# Substitutions in a minibinder against a CHC2 zinc finger domain-containing protein

The target was a CHC2 zinc finger domain-containing protein from Limosilactobacillus fermentum.

Target sequence: MVKDNNYVEQLKGMLPQYLDILGVSTKRPFKCLNPNHMDKTPSMSFDAKDGRHVHCFGCGATLDIFDLIAVNELKSPVIDGPDGKPKVEYSFSEAYNKILQVFNVDAKPILKVNINSLKMNERAN

Starting binder sequence: SRIARARKIVDTLQLEYVLNSIGVDRFASFMSPAKVRRKRRKLRRVKRLLRRAERLLRRLENGEARSPRDEERIRNRLIPHLEEIEALLEQVEQ

Backbone model:
């Protein structure tokens, strides 16, 4: 069952809460959150229609909460995508675990599994 | 219990499967079409193995093992599936 995929969709809707943590208002343009774009005039805005993205009309970045977590918390690089627009390069699993930490969400993180623990009586003794 | 440990492992691997599937889709444009197809093929096998692992685990959880030896037989079938899932997910991540 894809219960965890449904939870990922819920996390995508928490972008306004993360922007609030960053001190960014969703009601007006703000300085681009792409660290490679040093805009002098606010060029990025929150997409109120979908509630899940920020868009920069200067550098062309379109970022969701996972992208922003990767940039701000994981210090992930922003590179040129194949279409020439900025893309954040990161492990989606790492961003997922980081979001749980940032929001202190009571959800199951990805932990290293120990399959050998199912063999313990036979192997450890 | 060992059944409870197995449940935690299966649920964790299921979550990794979901997140890696999302990751492949999100980053497909950075990879050659051939690389995307190889990762998706591995993920399809992971899905099949997770379904097999879930069925075996449910037999243990529901008390359907007829003896301690039958429980051991079910566990011995489960473990290789979990090991293959872990290996495949590591390959997809790379």
């Amino acid at each position: 069952m894809v219960k965890d995929n449904n939870y990922v969709e819920q996390l995508k809707g928490m972008l306004p809460q993360y922007l609030d943590i960053l001190g960014v208002s969703t009601k007006r343009p703000f300085k681009c959150l792409n660290p490679n774009h040093m805009d002098k005039t606010p060029s990025m805005s929150f997409d109120a229609k979908d509630g899940r993205h920020v868009h920069c009309f200067g550098c062309g970045a379109t970022l969701d909460i996972f992208d922003l977590i990767a940039v701000n918390e994981l210090k992930s690089p922003v590179i040129d995508g194949p279409d020439g627009k900025p893309k954040v390069e990161y492990s989606f699993s790492e961003a997922y675990n980081k979001i749980l930490q940032v929001f202190n969400v009571d959800a199951k993180p990805i932990l290293k599994v120990n399959i050998n623990s199912l063999k313990m009586n036979e192997r450890a003794n | 219990s060992r059944i409870a440990r197995a449940r935690k492992i299966v649920d964790t691997l299921q979550l990794e499967y979901v997140l890696n599937s999302i990751g492949v889709d999100r980053f497909a444009s950075f990879m050659s079409p051939a690389k995307v197809r190889r990762k998706r093929r591995k993920l399809r096998r992971v899905k099949r193995l997770l379904r097999r692992a879930e069925r075996l685990l449910r037999r243990l959880e529901n008390g359907e093992a007829r003896s301690p030896r039958d429980e051991e037989r079910i566990r011995n079938r489960l473990i290789p599936h979990l090991e293959e899932i872990e290996a495949l997910l590591e390959q997809v991540e790379q």

However plausible they seem, all structures and binding effects described here were computed, not measured.

Design 1. F27H replaced a phenylalanine in the binder's helix 1 that rested against target Y90. Predicted affinity was essentially unchanged, and the starting design was kept. The histidine only grazed target V88 and Y90, suggesting that close packing of this ring was dispensable.

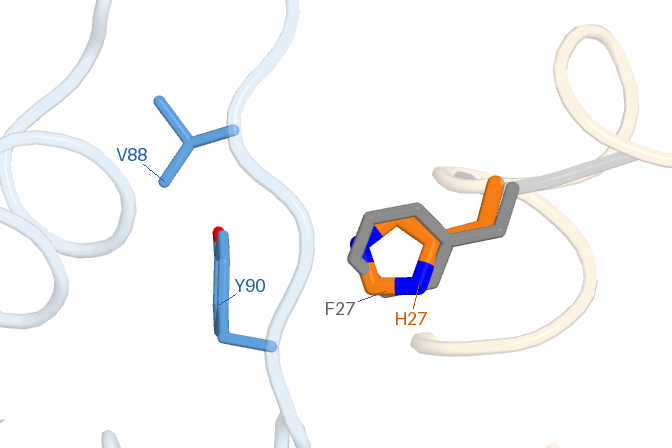
F27H beside target V88 and Y90, with the old side chain in gray, the new one in orange and target residues in blue. Dashes in these pictures mark polar contacts in a single prediction; the discussion ignores those that don't recur across predictions.

Design 2. D11Q removed the charge from a helix 1 residue that had no steady contact with the target. The design was expected to bind about as well as the start, and the substitution was not kept. Q11 merely brushed target K108, probably too lightly to matter.

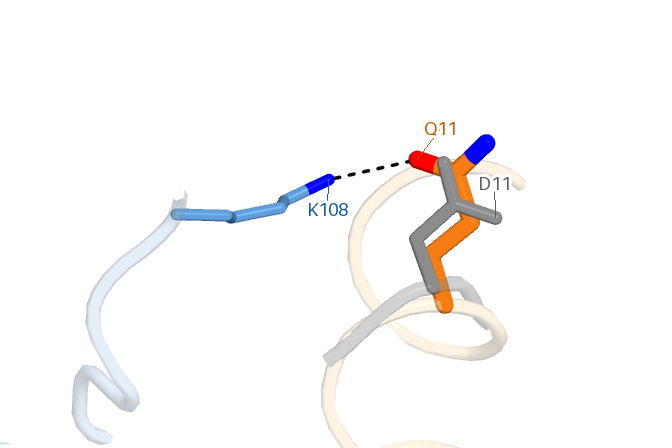
D11Q near target K108.

Design 3. L15A shortened a helix 1 leucine that touched target D4, Y96 and I110, while L82F enlarged a helix 3 leucine lying against target I115. The pair was predicted to diminish binding. A15 kept I110 and met target M1 and V2 but lost D4 and Y96. F82 reached target L118 as well as I115, while binder I9 lost I115. Either a cavity at position 15 or crowding at 82 could have been responsible.

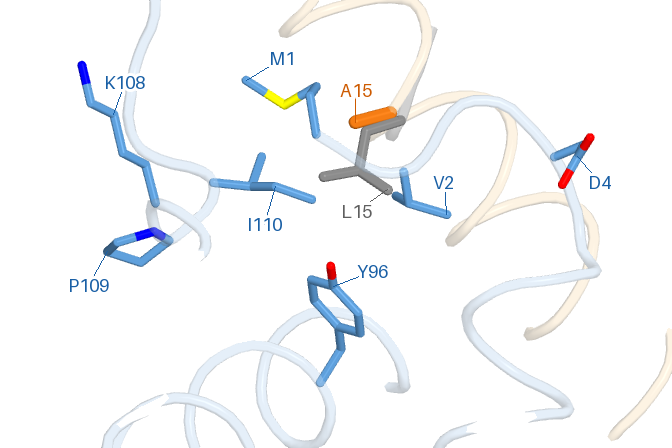
L15A with target M1, V2, D4, Y96 and I110.

Design 4. S29F put an aromatic ring in place of a helix 1 serine that just reached target P82. Predicted affinity fell sharply. F29 lay against P82, and binder E16 lost touch with target I110. These changes hardly explained so large a drop, though the ring may have been too bulky for a site beside a target loop.

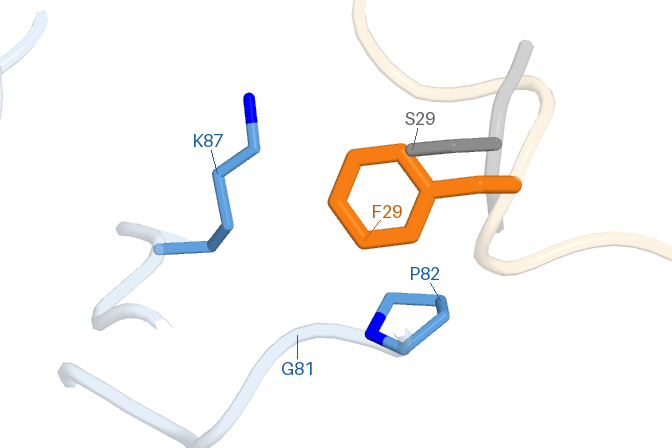
S29F with target G81, P82 and K87.

Design 5. I22S and F27I altered helix 1, where I22 had nestled against target V8 and F92, and F27 against target Y90. A much weaker binder was expected, and the complex could not be modelled reliably. Since position 27 had tolerated histidine, the small polar serine on a hydrophobic patch was the likelier cause, but neither substitution was tested alone.

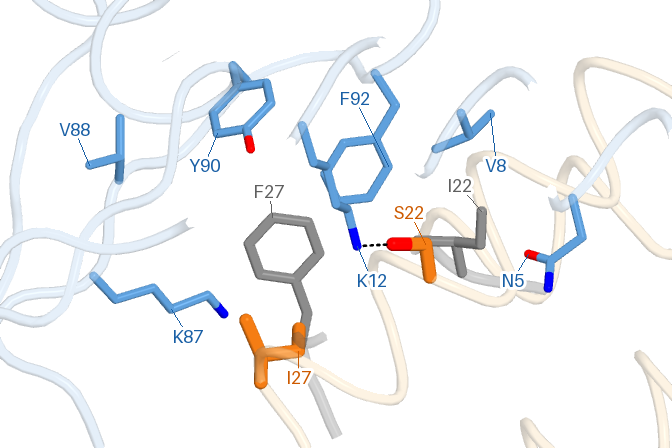
I22S and F27I with target V8, Y90 and F92.

Design 6. A6Y enlarged a helix 1 alanine touching target L118, and R75V replaced a helix 3 arginine that skimmed the same leucine. Predicted affinity fell. Y6 retained L118 and hydrogen-bonded to target E122, which V75 also touched. However, binder R2 lost L118, R5 lost its hydrogen bond to the target S117 backbone, and I9 lost target I115. The new contacts apparently came at the expense of the existing fit.

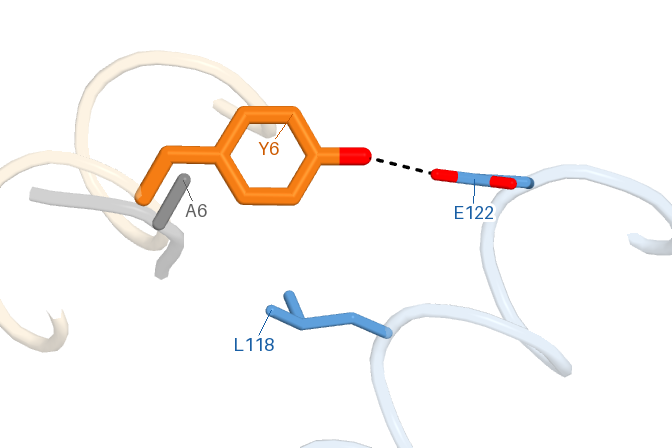
A6Y with target L118 and E122.

Design 7. L82S made a helix 3 residue next to target I115 small and polar. This was predicted to diminish binding. S82 still touched I115, but binder R2 and A6 both parted from target L118. The leucine may have helped hold this stretch of the target against both helices.

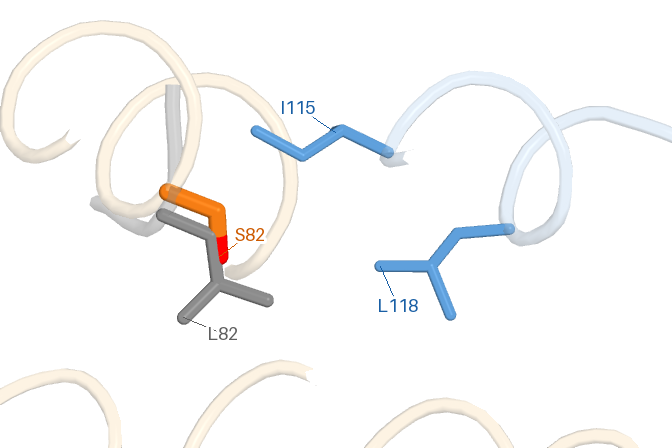
L82S with target I115 and L118.

Design 8. L13V trimmed a helix 1 contact with target V113, and I79T changed a helix 3 isoleucine that lay against target L118 and K119. Predicted affinity dropped steeply. V13 kept V113, but T79 held only K119. Binder R2 and A6 also lost L118, and I9 lost target I115. The smaller side chains probably loosened this hydrophobic cluster, although their separate shares were unknown.

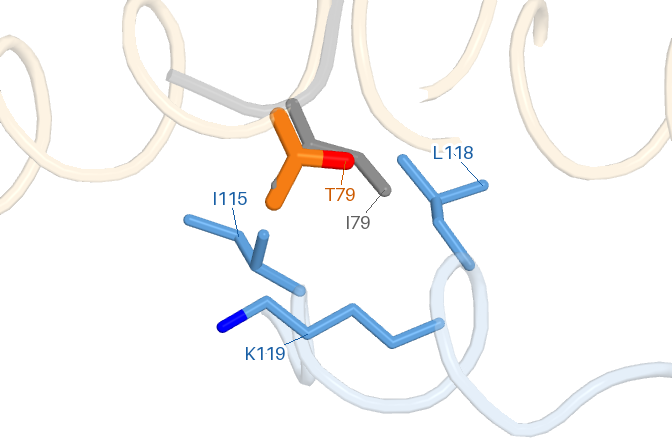
I79T with target I115, L118 and K119.

Design 9. G23W placed the largest side chain at a helix 1 glycine in glancing contact with target F92. The design was expected to be a far weaker binder, and no dependable binding arrangement emerged. The helix probably passed too close to the target here to leave room for tryptophan.

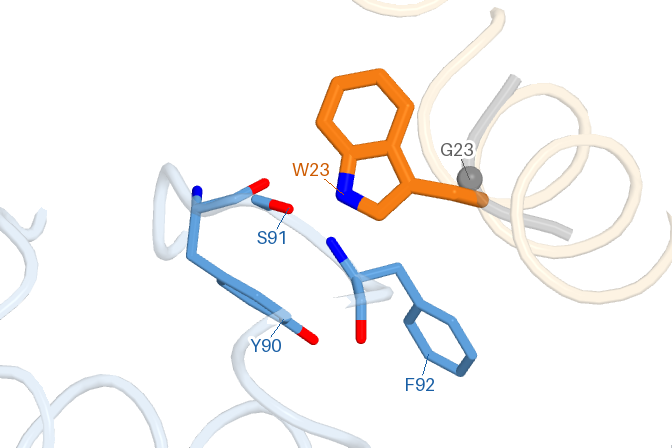
G23W laid onto the earlier design's pose, with target Y90, S91 and F92.

Design 10. E93A removed a glutamate near the end of helix 3 that hydrogen-bonded to target S91. The substitution was predicted to diminish binding greatly, and the binder's placement became uncertain. Alanine has no side-chain hydrogen-bond acceptor, so the result suggested that this polar link helped anchor the helix.

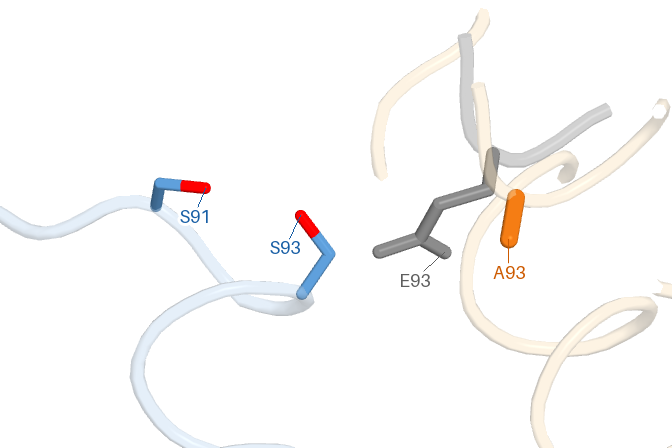
E93A with target S91 and S93.

Design 11. I9A cut back a helix 1 isoleucine seated among target V113, I115 and L118. Predicted affinity fell. A9 made only faint contact with V113 and L118, and binder R2 lost L118. A methyl group was probably too small to fill the space between these hydrophobic side chains.

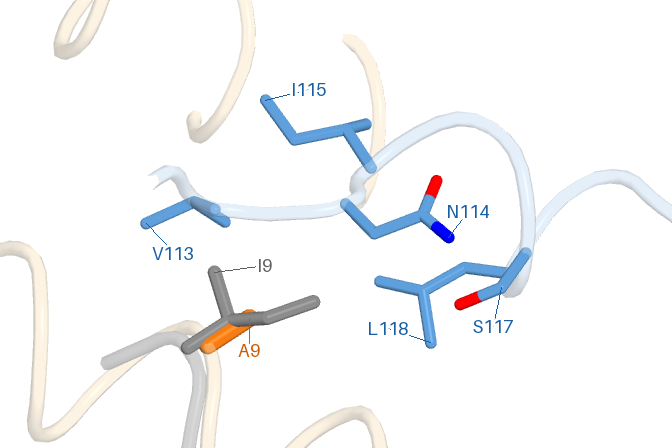
I9A with target V113, I115 and L118.

Design 12. V18E introduced a negative charge at a helix 1 valine that touched target N5. It was predicted to boost binding, and this became the best design so far. E18 hydrogen-bonded to target Y7, binder L15 also met Y7, and binder E93 gained a hydrogen bond to target S93. These gains may have outweighed repulsion from nearby target D4.

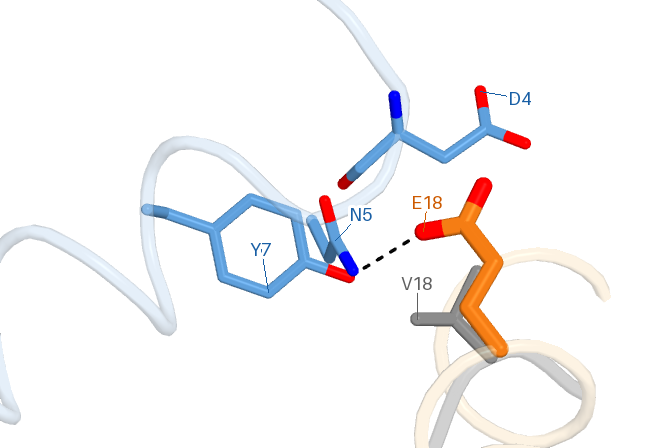
V18E with target D4, N5 and Y7.

Design 13. I22Y and F27E were made on the V18E background, at the helix 1 residues contacting target V8 and F92 (I22) and Y90 (F27). Predicted affinity fell far below that of the best design so far. Y22 kept its partners and hydrogen-bonded to target K12, while E27 traded Y90 for a hydrogen bond to the F92 backbone. Binder R26 lost its packing with F92, and L15 lost target Y7. The new hydrogen bonds seemingly could not make up for the disturbed packing.

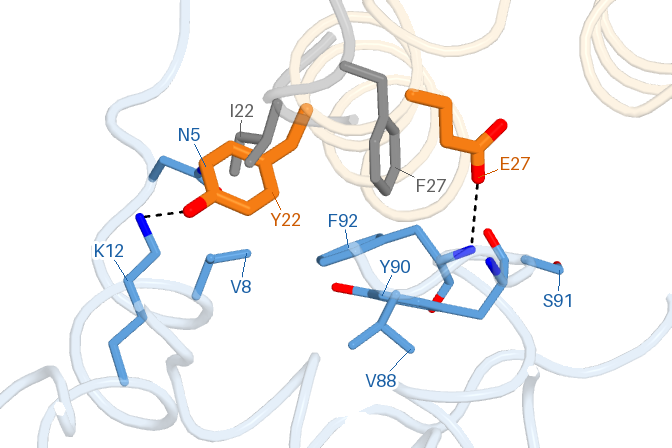
I22Y and F27E with target V8, K12, Y90 and F92.

Design 14. I22A shrank the helix 1 contact with target V8 and F92, and S29V replaced the serine at the edge of target P82. A much weaker binder was expected. A22 still reached V8 and F92, and V29 leaned on P82, but binder E93 lost its hydrogen bonds to target S91 and S93. Reduced bulk at 22 or a hydrophobic group at 29 may have shifted the binder.

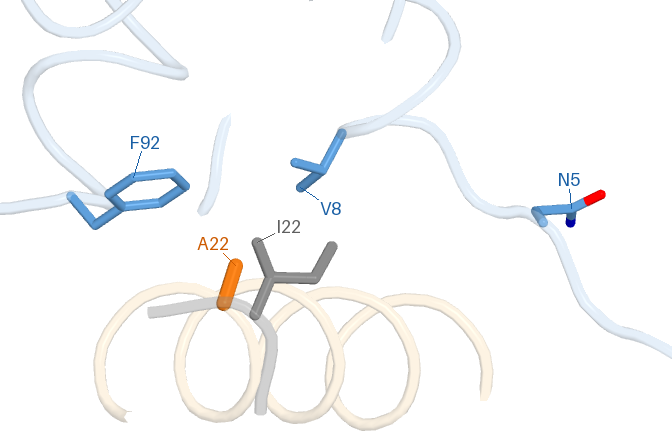
I22A with target N5, V8 and F92.

Design 15. S29D changed the same serine near target P82, and F30L replaced the next residue of helix 1, which touched target G81, P82 and K87. Predicted affinity rose, and both substitutions joined V18E in the best design so far. D29 contacted P82 and formed a salt bridge with K87, L30 settled against target I79 and K87, and binder R26 gained a backbone hydrogen bond to K87. Charge pairing and a better hydrophobic fit could each have contributed.

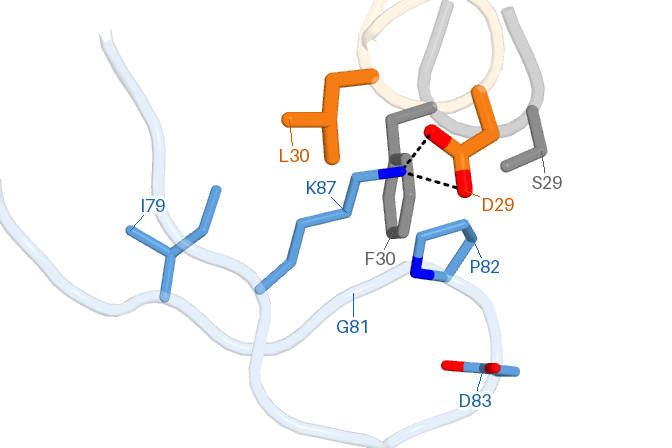
F30L and S29D with target I79, G81, P82 and K87.

Design 16. Q14E altered a helix 1 residue with no lasting target contact, and L30A shortened the leucine resting on target I79 and K87. The pair was predicted to diminish binding severely. Neither new residue engaged the target steadily. Binder R26 lost its backbone hydrogen bond to K87, and binder L19 and E93 lost target S93. Lost packing at 30 was the more direct explanation, although the added charge at 14 could not be excluded.

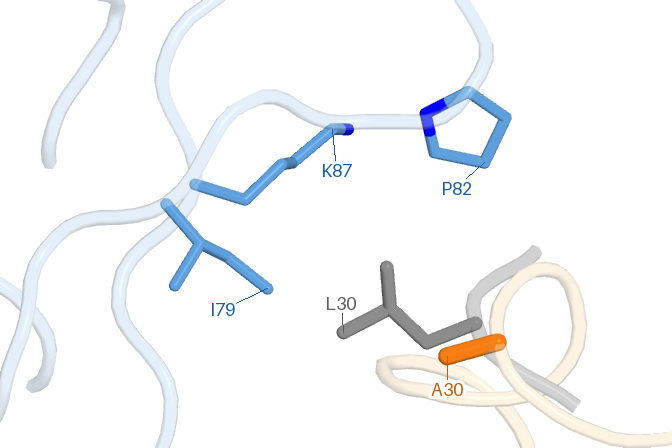
L30A with target I79, P82 and K87.

Design 17. R5I replaced a helix 1 arginine that hydrogen-bonded to the target S117 backbone and paired with target E122. D29N neutralized the aspartate that touched target P82 and paired with K87. Predicted affinity fell. I5 only grazed target S117 and N121, N29 kept just P82, and binder R2 lost a hydrogen bond to the target M120 backbone. Each substitution removed a salt bridge, so either could account for the decline.

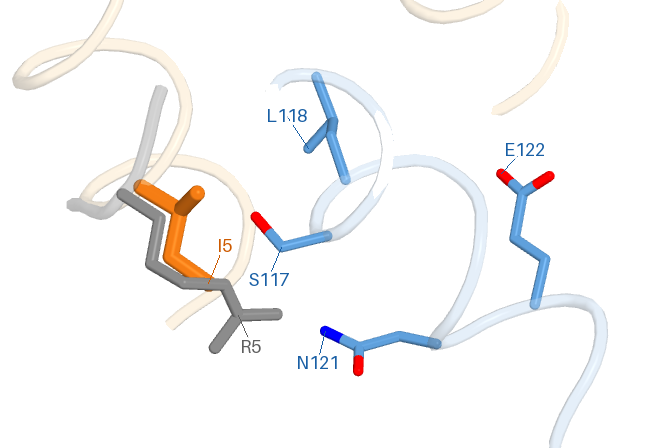
R5I with target S117, N121 and E122.

Design 18. E18D shortened a helix 1 glutamate that by now only brushed target K3. R26A, in the same helix, removed an arginine that formed salt bridges with target D64 and D67, hydrogen-bonded to Y90 and the K87 region, and lay against F92, close to the like-charged K12. The design was expected to be a far weaker binder. D18 skimmed target D4, A26 kept only the backbone hydrogen bond to K87, and binder L15 lost target I110. Loss of the arginine's network was the probable cause, though it was not isolated.

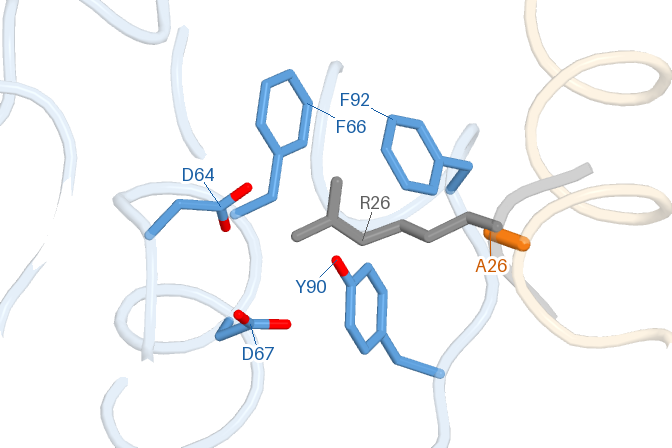
R26A with target D64, D67, Y90 and F92.

The best design overall was design 15, which carried V18E, S29D and F30L and was predicted to bind more strongly than the start.

Final binder sequence: SRIARARKIVDTLQLEYELNSIGVDRFADLMSPAKVRRKRRKLRRVKRLLRRAERLLRRLENGEARSPRDEERIRNRLIPHLEEIEALLEQVEQ

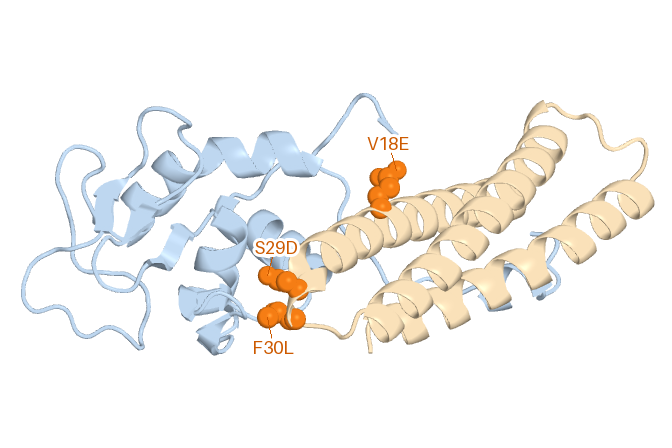
The whole final complex, with the target in pale blue, the binder in pale orange and the side chains that differ from the start as orange spheres.

The predictions favored well-fitted aliphatic side chains on the target's hydrophobic patches. Binder I9, L13, I79 and L82, with a small A6, covered target V113, I115 and L118. Binder L15, L19 and I22 covered target V8, F92, Y96 and I110, while L30 met target I79 and K87. Much of the evidence came from paired substitutions, and L19 was never varied.

Around this packing, the predictions favored charged residues with matching partners: binder R26 with target D64 and D67, D29 with target K87, R5 with target E122, and E93 with target S91 and S93. Glutamate was preferred to valine at binder position 18, although its hydrogen bond to target Y7 did not persist in the final model, leaving the reason uncertain. Binder positions 11 and 27 tolerated glutamine and histidine, respectively.

The changes to avoid, by these predictions, were shrinking the hydrophobic anchors, removing the charged contacts, and placing large aromatic rings at binder positions 23 or 29. Designs that gained new contacts while disturbing established packing were generally expected to be weaker binders.